# Mutating a nanobody against a MarR family regulator

The target was a MarR family winged helix-turn-helix transcriptional regulator from Lactobacillaceae: MDEILLSLNDVSKKHQLRILHNTKANGLTIAEWNLLNQIINGNNTQDKISMQTGLDISTLSRQLKRLVEKSMIIKKAIGHDKRQLVYTATNKGQQSFENIELLNKDLDGKIFNQWSDEEKQVIQKLILRLNNSLSQI

The starting nanobody, numbered sequentially along the chain, was: QVQLVESGGGLVQAGGTLKLSCAASGSLSLFKVMAWYRQAPGKQRELVASITSSDSTDYADSVKGRFTISKDNAENTLYLRMNSLKPEDTAVYYCKALHQYGQFPKDYWGQGTQVTVSS

Nothing here was measured in the lab; all structures and effects on binding are computational predictions.

Trial 1. The nanobody changed from K to I at position 96, L to R at 98 and P to N at 105, all in CDR3. K96 had hydrogen-bonded to target Q52, while L98 and P105 had rested on target T53 and N34. The mutations were predicted to destabilize the complex. No reliable pose emerged, so the cause was unclear, and the starting design remained the parent.

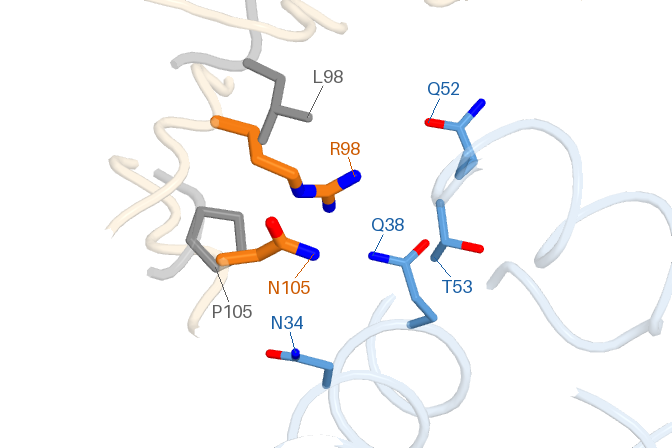
L to R at 98 and P to N at 105 near target N34, Q52 and T53, with old side chains gray, new ones orange and target residues blue. The close-ups each come from a single predicted structure, whose polar contacts are dashed; the text counts only contacts that most of the models share.

Trial 2. The mutations were S to R at position 50, D to F at 58, L to F at 98 and F to Y at 104. In CDR2, S50 had grazed target M51 and D58 had packed against it; L98 had met target T53, and F104 target I19, I30 and W33. Destabilization was predicted. With the binding mode uncertain, no single mutation could be blamed.

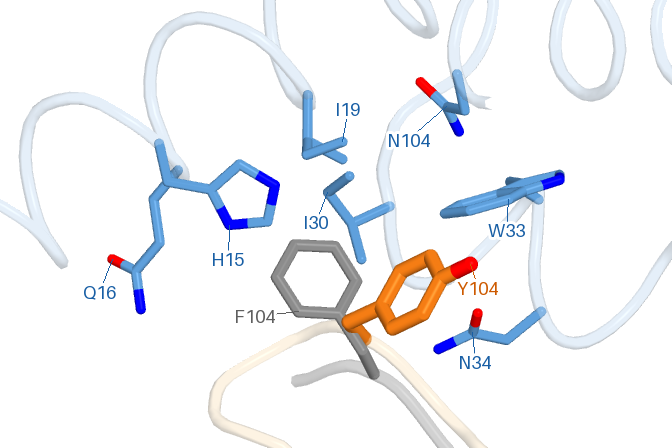
F to Y at 104 among target I19, I30 and W33.

Trial 3. K to L at position 32, in CDR1, came with K to Y at 96. The lysines had hydrogen-bonded to the target's T53 backbone and Q52, respectively. The pair was predicted to destabilize the complex severely and left the pose unresolved. Losing both polar links at once may have contributed.

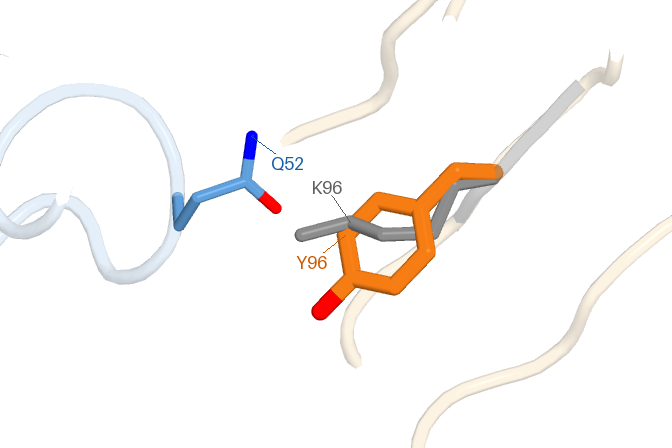
K to Y at 96 beside target Q52, overlaid on the parent's pose.

Trial 4. This trial combined V to I at position 33, L to Q at 98, F to R at 104 and D to N at 107. V33 had brushed target residues 51 to 54, and D107 target Q38; L98 had leaned on target T53, and F104 on I19, I30 and W33. The prediction was a large destabilization, with no dependable pose. Charged arginine plausibly suited that hydrophobic patch poorly.

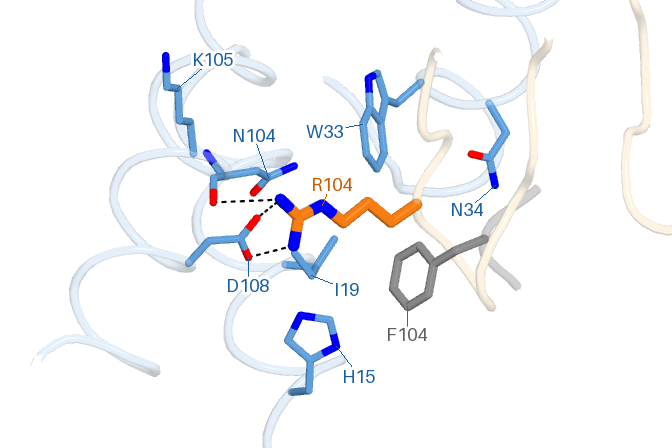
F to R at 104 near target H15, I19 and W33.

Trial 5. S to D at position 50 and D to Y at 58 changed two neighbors of target M51. They came with L to I at 98, by target T53, and F to Y at 104, on the hydrophobic patch. The set was predicted to destabilize the complex. Its placement was too uncertain to show why.

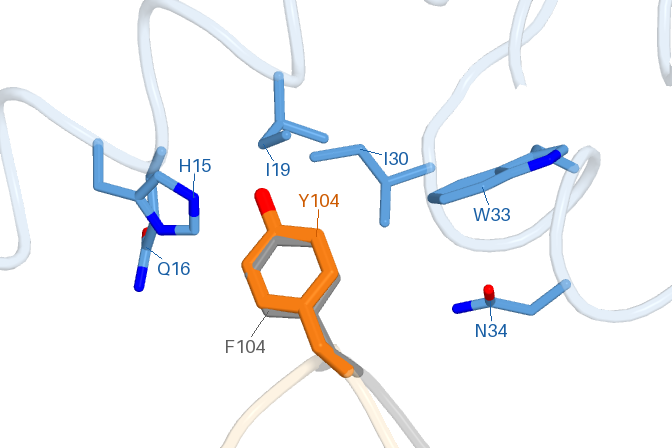
F to Y at 104 near target I19, I30 and W33, overlaid on the parent's pose.

Trial 6. The mutations were L to N at position 30, K to H at 32, D to I at 58 and F to M at 104. The old residues had, in order, skimmed target N131, bonded to the T53 backbone, touched M51 and covered the hydrophobic patch. Strong destabilization was predicted, without a settled pose. Flexible methionine may have been a poor substitute for a flat ring, though it was not tested alone.

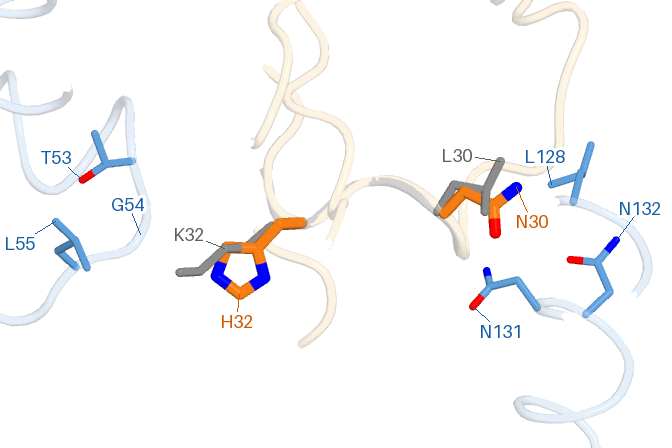
K to H at 32 and L to N at 30 near target T53, G54 and N131, overlaid on the parent's pose.

Trial 7. K to E at position 32 reversed a charge beside target T53 and G54. S to M at 50 and D to L at 58 lay by target M51, and F to W at 104 enlarged the ring on the patch. Together they were predicted to destabilize the complex. No trustworthy contacts were available to explain it.

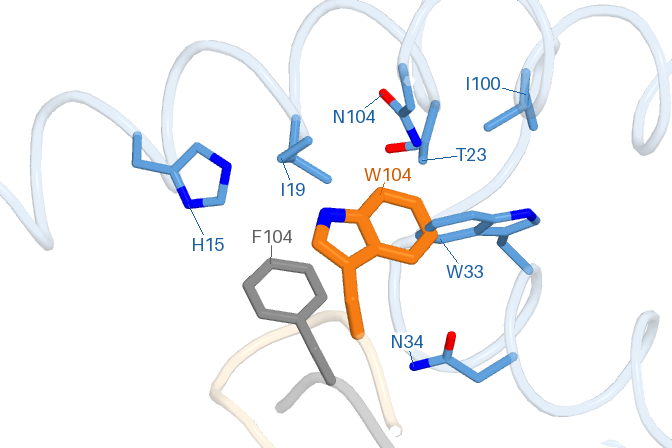
F to W at 104 near target I19, T23 and W33, overlaid on the parent's pose.

Trial 8. L to E at position 98 was paired with Q to Y at 103. L98 had touched target T53; Q103 had packed on target I30 and bonded through its backbone to N34. The complex was predicted to be much less stable, and the pose was indeterminate. A bulky ring at 103 may have fitted badly.

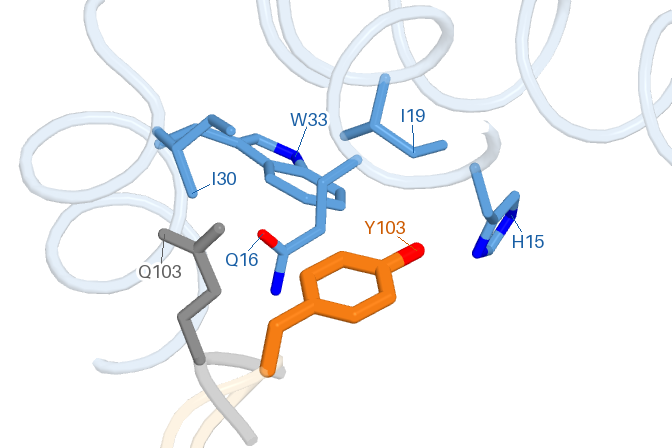
Q to Y at 103 near target I19, I30 and W33.

Trial 9. The variant carried V to F at position 33, K to R at 96 and P to S at 105. V33 had lightly touched the stretch around target Q52, K96 had bonded to Q52, and P105 had met target N34. These mutations were predicted to destabilize the complex. The charge at 96 was preserved, but no clear pose revealed what was lost.

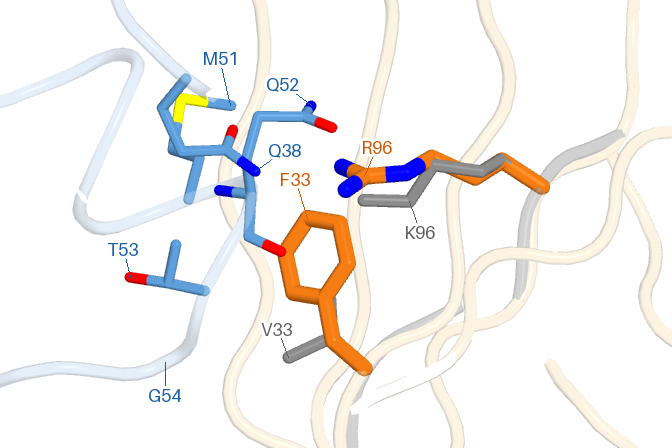
K to R at 96 and V to F at 33 around target Q52, overlaid on the parent's pose.

Trial 10. L to S at position 30 replaced a marginal neighbor of target N131, and Q to V at 103 replaced a partner of target I30 and N34. The pair was predicted to be strongly destabilizing and could not be placed reliably. Short, branched valine perhaps covered I30 less well.

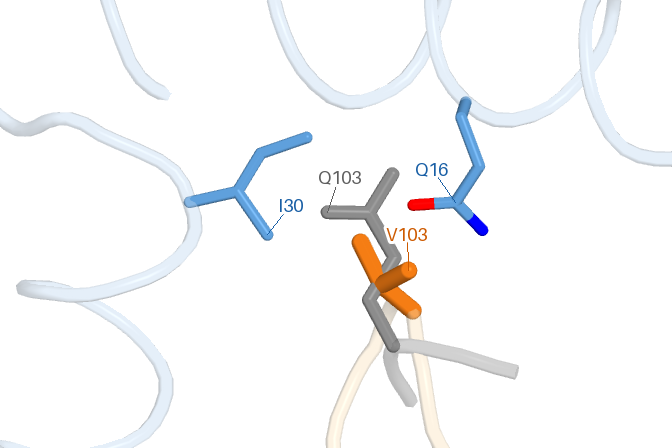
Q to V at 103 near target Q16 and I30.

Trial 11. V to F at position 33 and L to S at 98 altered residues that had grazed target Q52 and packed on T53, respectively. Predicted stability was essentially unchanged. In a shifted pose, F33 packed on Q52 and S98 only brushed it. Nanobody Y37 traded target Q52 for N41, and nanobody K32 left target G54. Gains and losses apparently canceled, and the starting design stayed the parent.

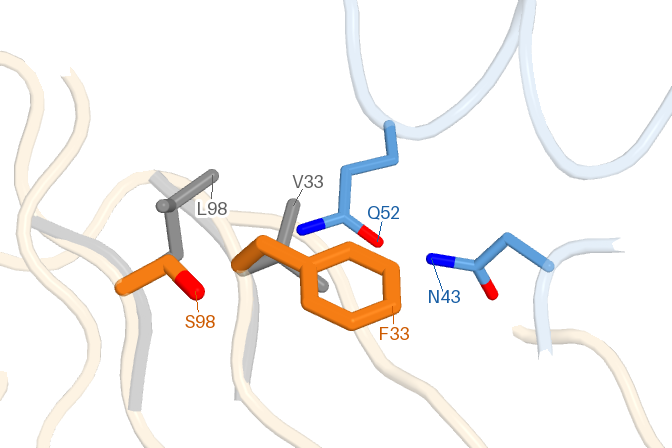
V to F at 33 and L to S at 98 near target N43 and Q52, with the old binder laid onto the new pose.

Trial 12. P to F at position 105 came with K to F at 106. P105 had rested on target N34, while K106 had no lasting contact. The pair was predicted to stabilize the complex and became the parent. F105 packed on target N34, T53 and L55 and made a backbone hydrogen bond to N34; F106 packed on I19 and W33. As the pose shifted, nanobody Y101 and Y37 bonded to target H15 and N43, while K96 lost its bond to the Q52 backbone. The rings probably helped by burying more nonpolar surface, and unlike proline, phenylalanine has a backbone NH to donate.

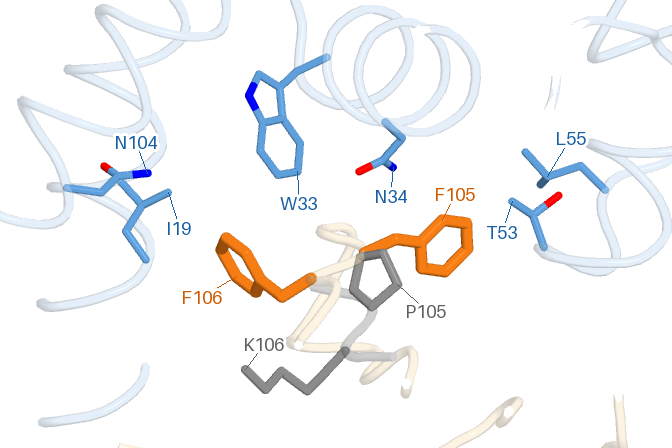
P to F at 105 and K to F at 106 against target I19, W33, N34, T53 and L55.

Trial 13. The mutations were K to I at position 96 and Y to F at 101. K96 had still bonded to target Q52; Y101 had bonded to target H15 and packed on H15, Q16 and I19. A large destabilization was predicted, with no credible pose. Losing the tyrosine hydroxyl was a possible cause, inseparable here from the change at 96.

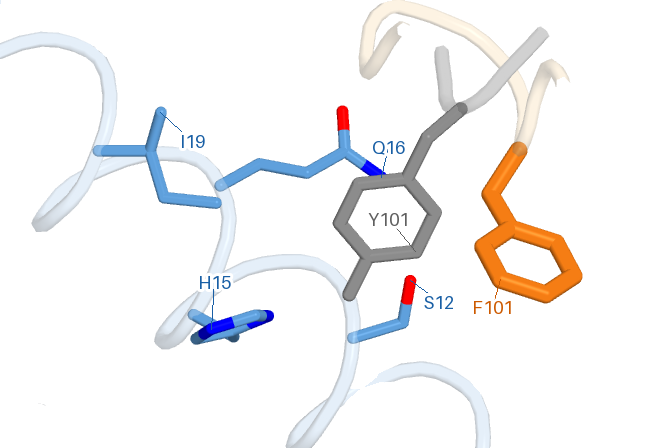
Y to F at 101 near target H15, Q16 and I19, overlaid on the parent's pose.

Trial 14. This trial brought V to Y at position 33, D to Y at 58, Y to H at 101 and Q to Y at 103. Their main target partners had been Q52, M51, H15 and I30, respectively. The combination was predicted to destabilize the complex greatly. The pose was unresolved, so crowding by the new tyrosines and a shorter reach at 101 remained guesses.

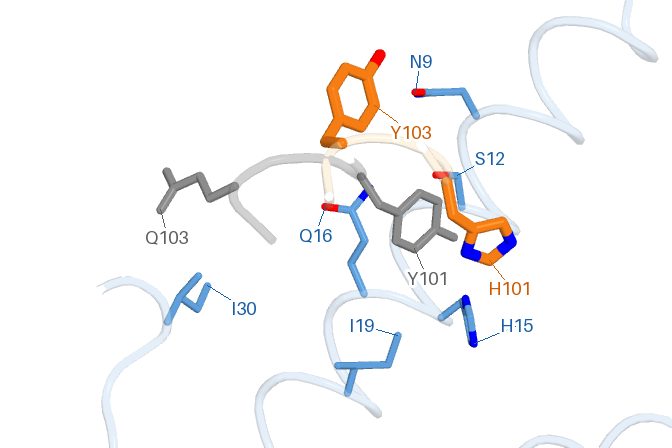
Q to Y at 103 and Y to H at 101 near target H15, Q16, I19 and I30, overlaid on the parent's pose.

Trial 15. D to G at position 58, L to M at 98 and F to Y at 104 came together. D58 had packed on target M51, L98 now only skimmed target Q38 and Q52, and F104 had covered I19, L20, I30 and W33. The trio was predicted to stabilize the complex substantially and became the parent. Y104 kept most of that packing and added hydrogen bonds to target T23 and the backbone of I19 and L20. M98 packed on Q52, G58 hardly reached M51, and F105 left L55. The hydroxyl likely found polar partners at the patch's edge. However, the same mutation appeared in trials 2 and 5, so any benefit seemed to depend on the accompanying residues or the shifted pose.

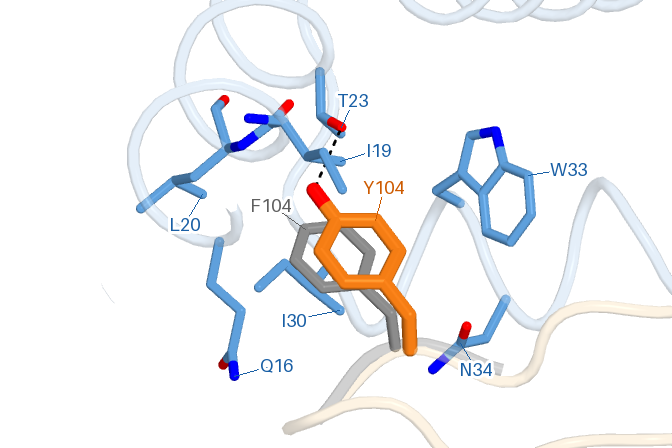
F to Y at 104 among target I19, L20, T23, I30 and W33.

Trial 16. Y to D at position 101 was joined by F to Y at 105. Y101 had engaged target H15, Q16 and I19, and F105 target N34 and T53. The pair was predicted to destabilize the complex sharply, leaving no firm pose. Aspartate probably could not replace the ring's packing, and the added hydroxyl at 105 may also have cost something.

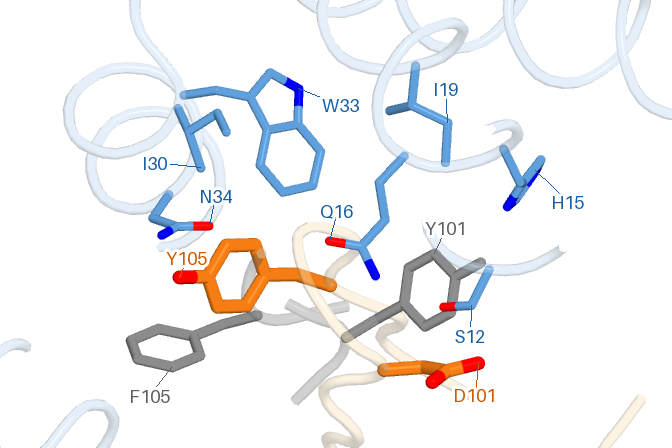
F to Y at 105 and Y to D at 101 near target H15, I19 and N34, overlaid on the parent's pose.

Trial 17. Q to T at position 103 and Y to A at 104 shortened a residue packed on target I30 and the ring bonded to target I19, L20 and T23. This was predicted to destabilize the complex. T103 kept the backbone bond to N34 but lost I30, and A104 made only glancing contacts. The uncovered patch and missing hydrogen bonds were the likely reasons.

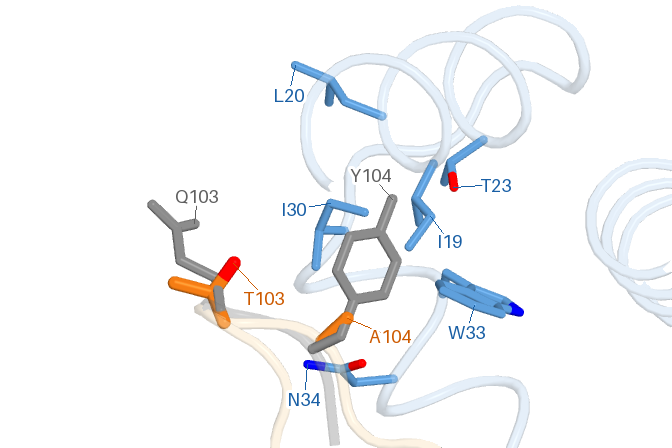
Y to A at 104 and Q to T at 103 near target I19, T23, I30 and W33.

Trial 18. The mutations were V to T at position 33, T to S at 52, K to N at 96 and Q to E at 103. V33 had packed on target Q52 and K96 had bonded to it; nanobody T52 had no stable contact, and Q103 had met target I30 and N34. A large stabilization was predicted, and all four were kept. T33 added a hydrogen bond to the Q52 backbone, E103 preserved glutamine's contacts, and S52 and N96 had no steady partners. Nanobody R45 gained a bond to the target's N41 backbone, while F105 bonded to N37 and regained L55. Threonine, close to valine in shape but with a hydroxyl, plausibly helped, though no variant isolated it.

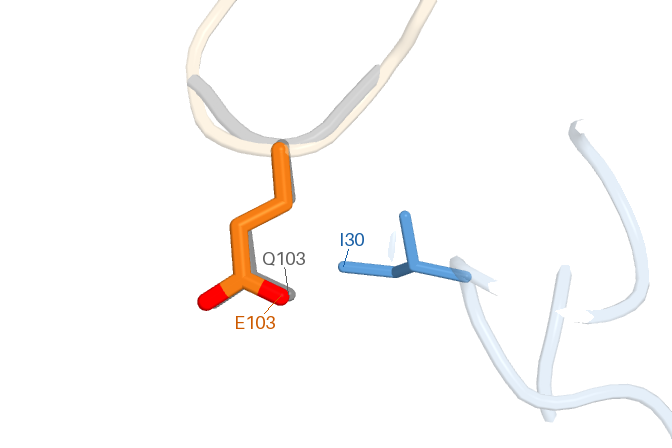
Q to E at 103 beside target I30.

The best design overall combined trials 12, 15 and 18, and was predicted with a confident interface to form a far more stable complex than the start: QVQLVESGGGLVQAGGTLKLSCAASGSLSLFKTMAWYRQAPGKQRELVASISSSDSTGYADSVKGRFTISKDNAENTLYLRMNSLKPEDTAVYYCNAMHQYGEYFFDYWGQGTQVTVSS

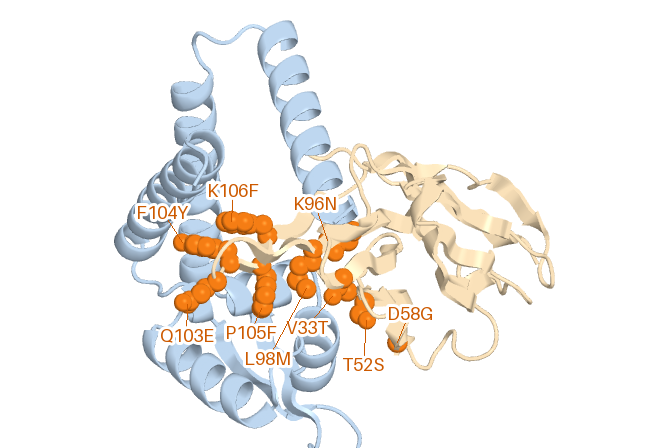
The final complex, with the target pale blue, the binder pale orange and side chains that differ from the start as orange spheres.

The predictions favored an aromatic CDR3 lying across the target's helices. Nanobody Y104 and F106 covered the hydrophobic patch around target I19 and W33, with Y104 also hydrogen-bonding at its rim. Y101 engaged target H15, and F105 reached N34, T53 and L55. Position 103 suited glutamine or glutamate, long and unbranched enough to lie on target I30.

Around target Q52, the favored side chains were small hydrogen-bonders, T33 and S50, with flexible M98 for packing; lysine at 96 was dispensable in the final combination. Nanobody Y37, R45 and D107 supplied polar links to target N37, N41 and N43.

The predictions argued against removing the ring at 104, replacing tyrosine at 101, or putting bulky or short, branched residues at 103. Because every trial changed several residues, these preferences apply most securely to the combinations tried.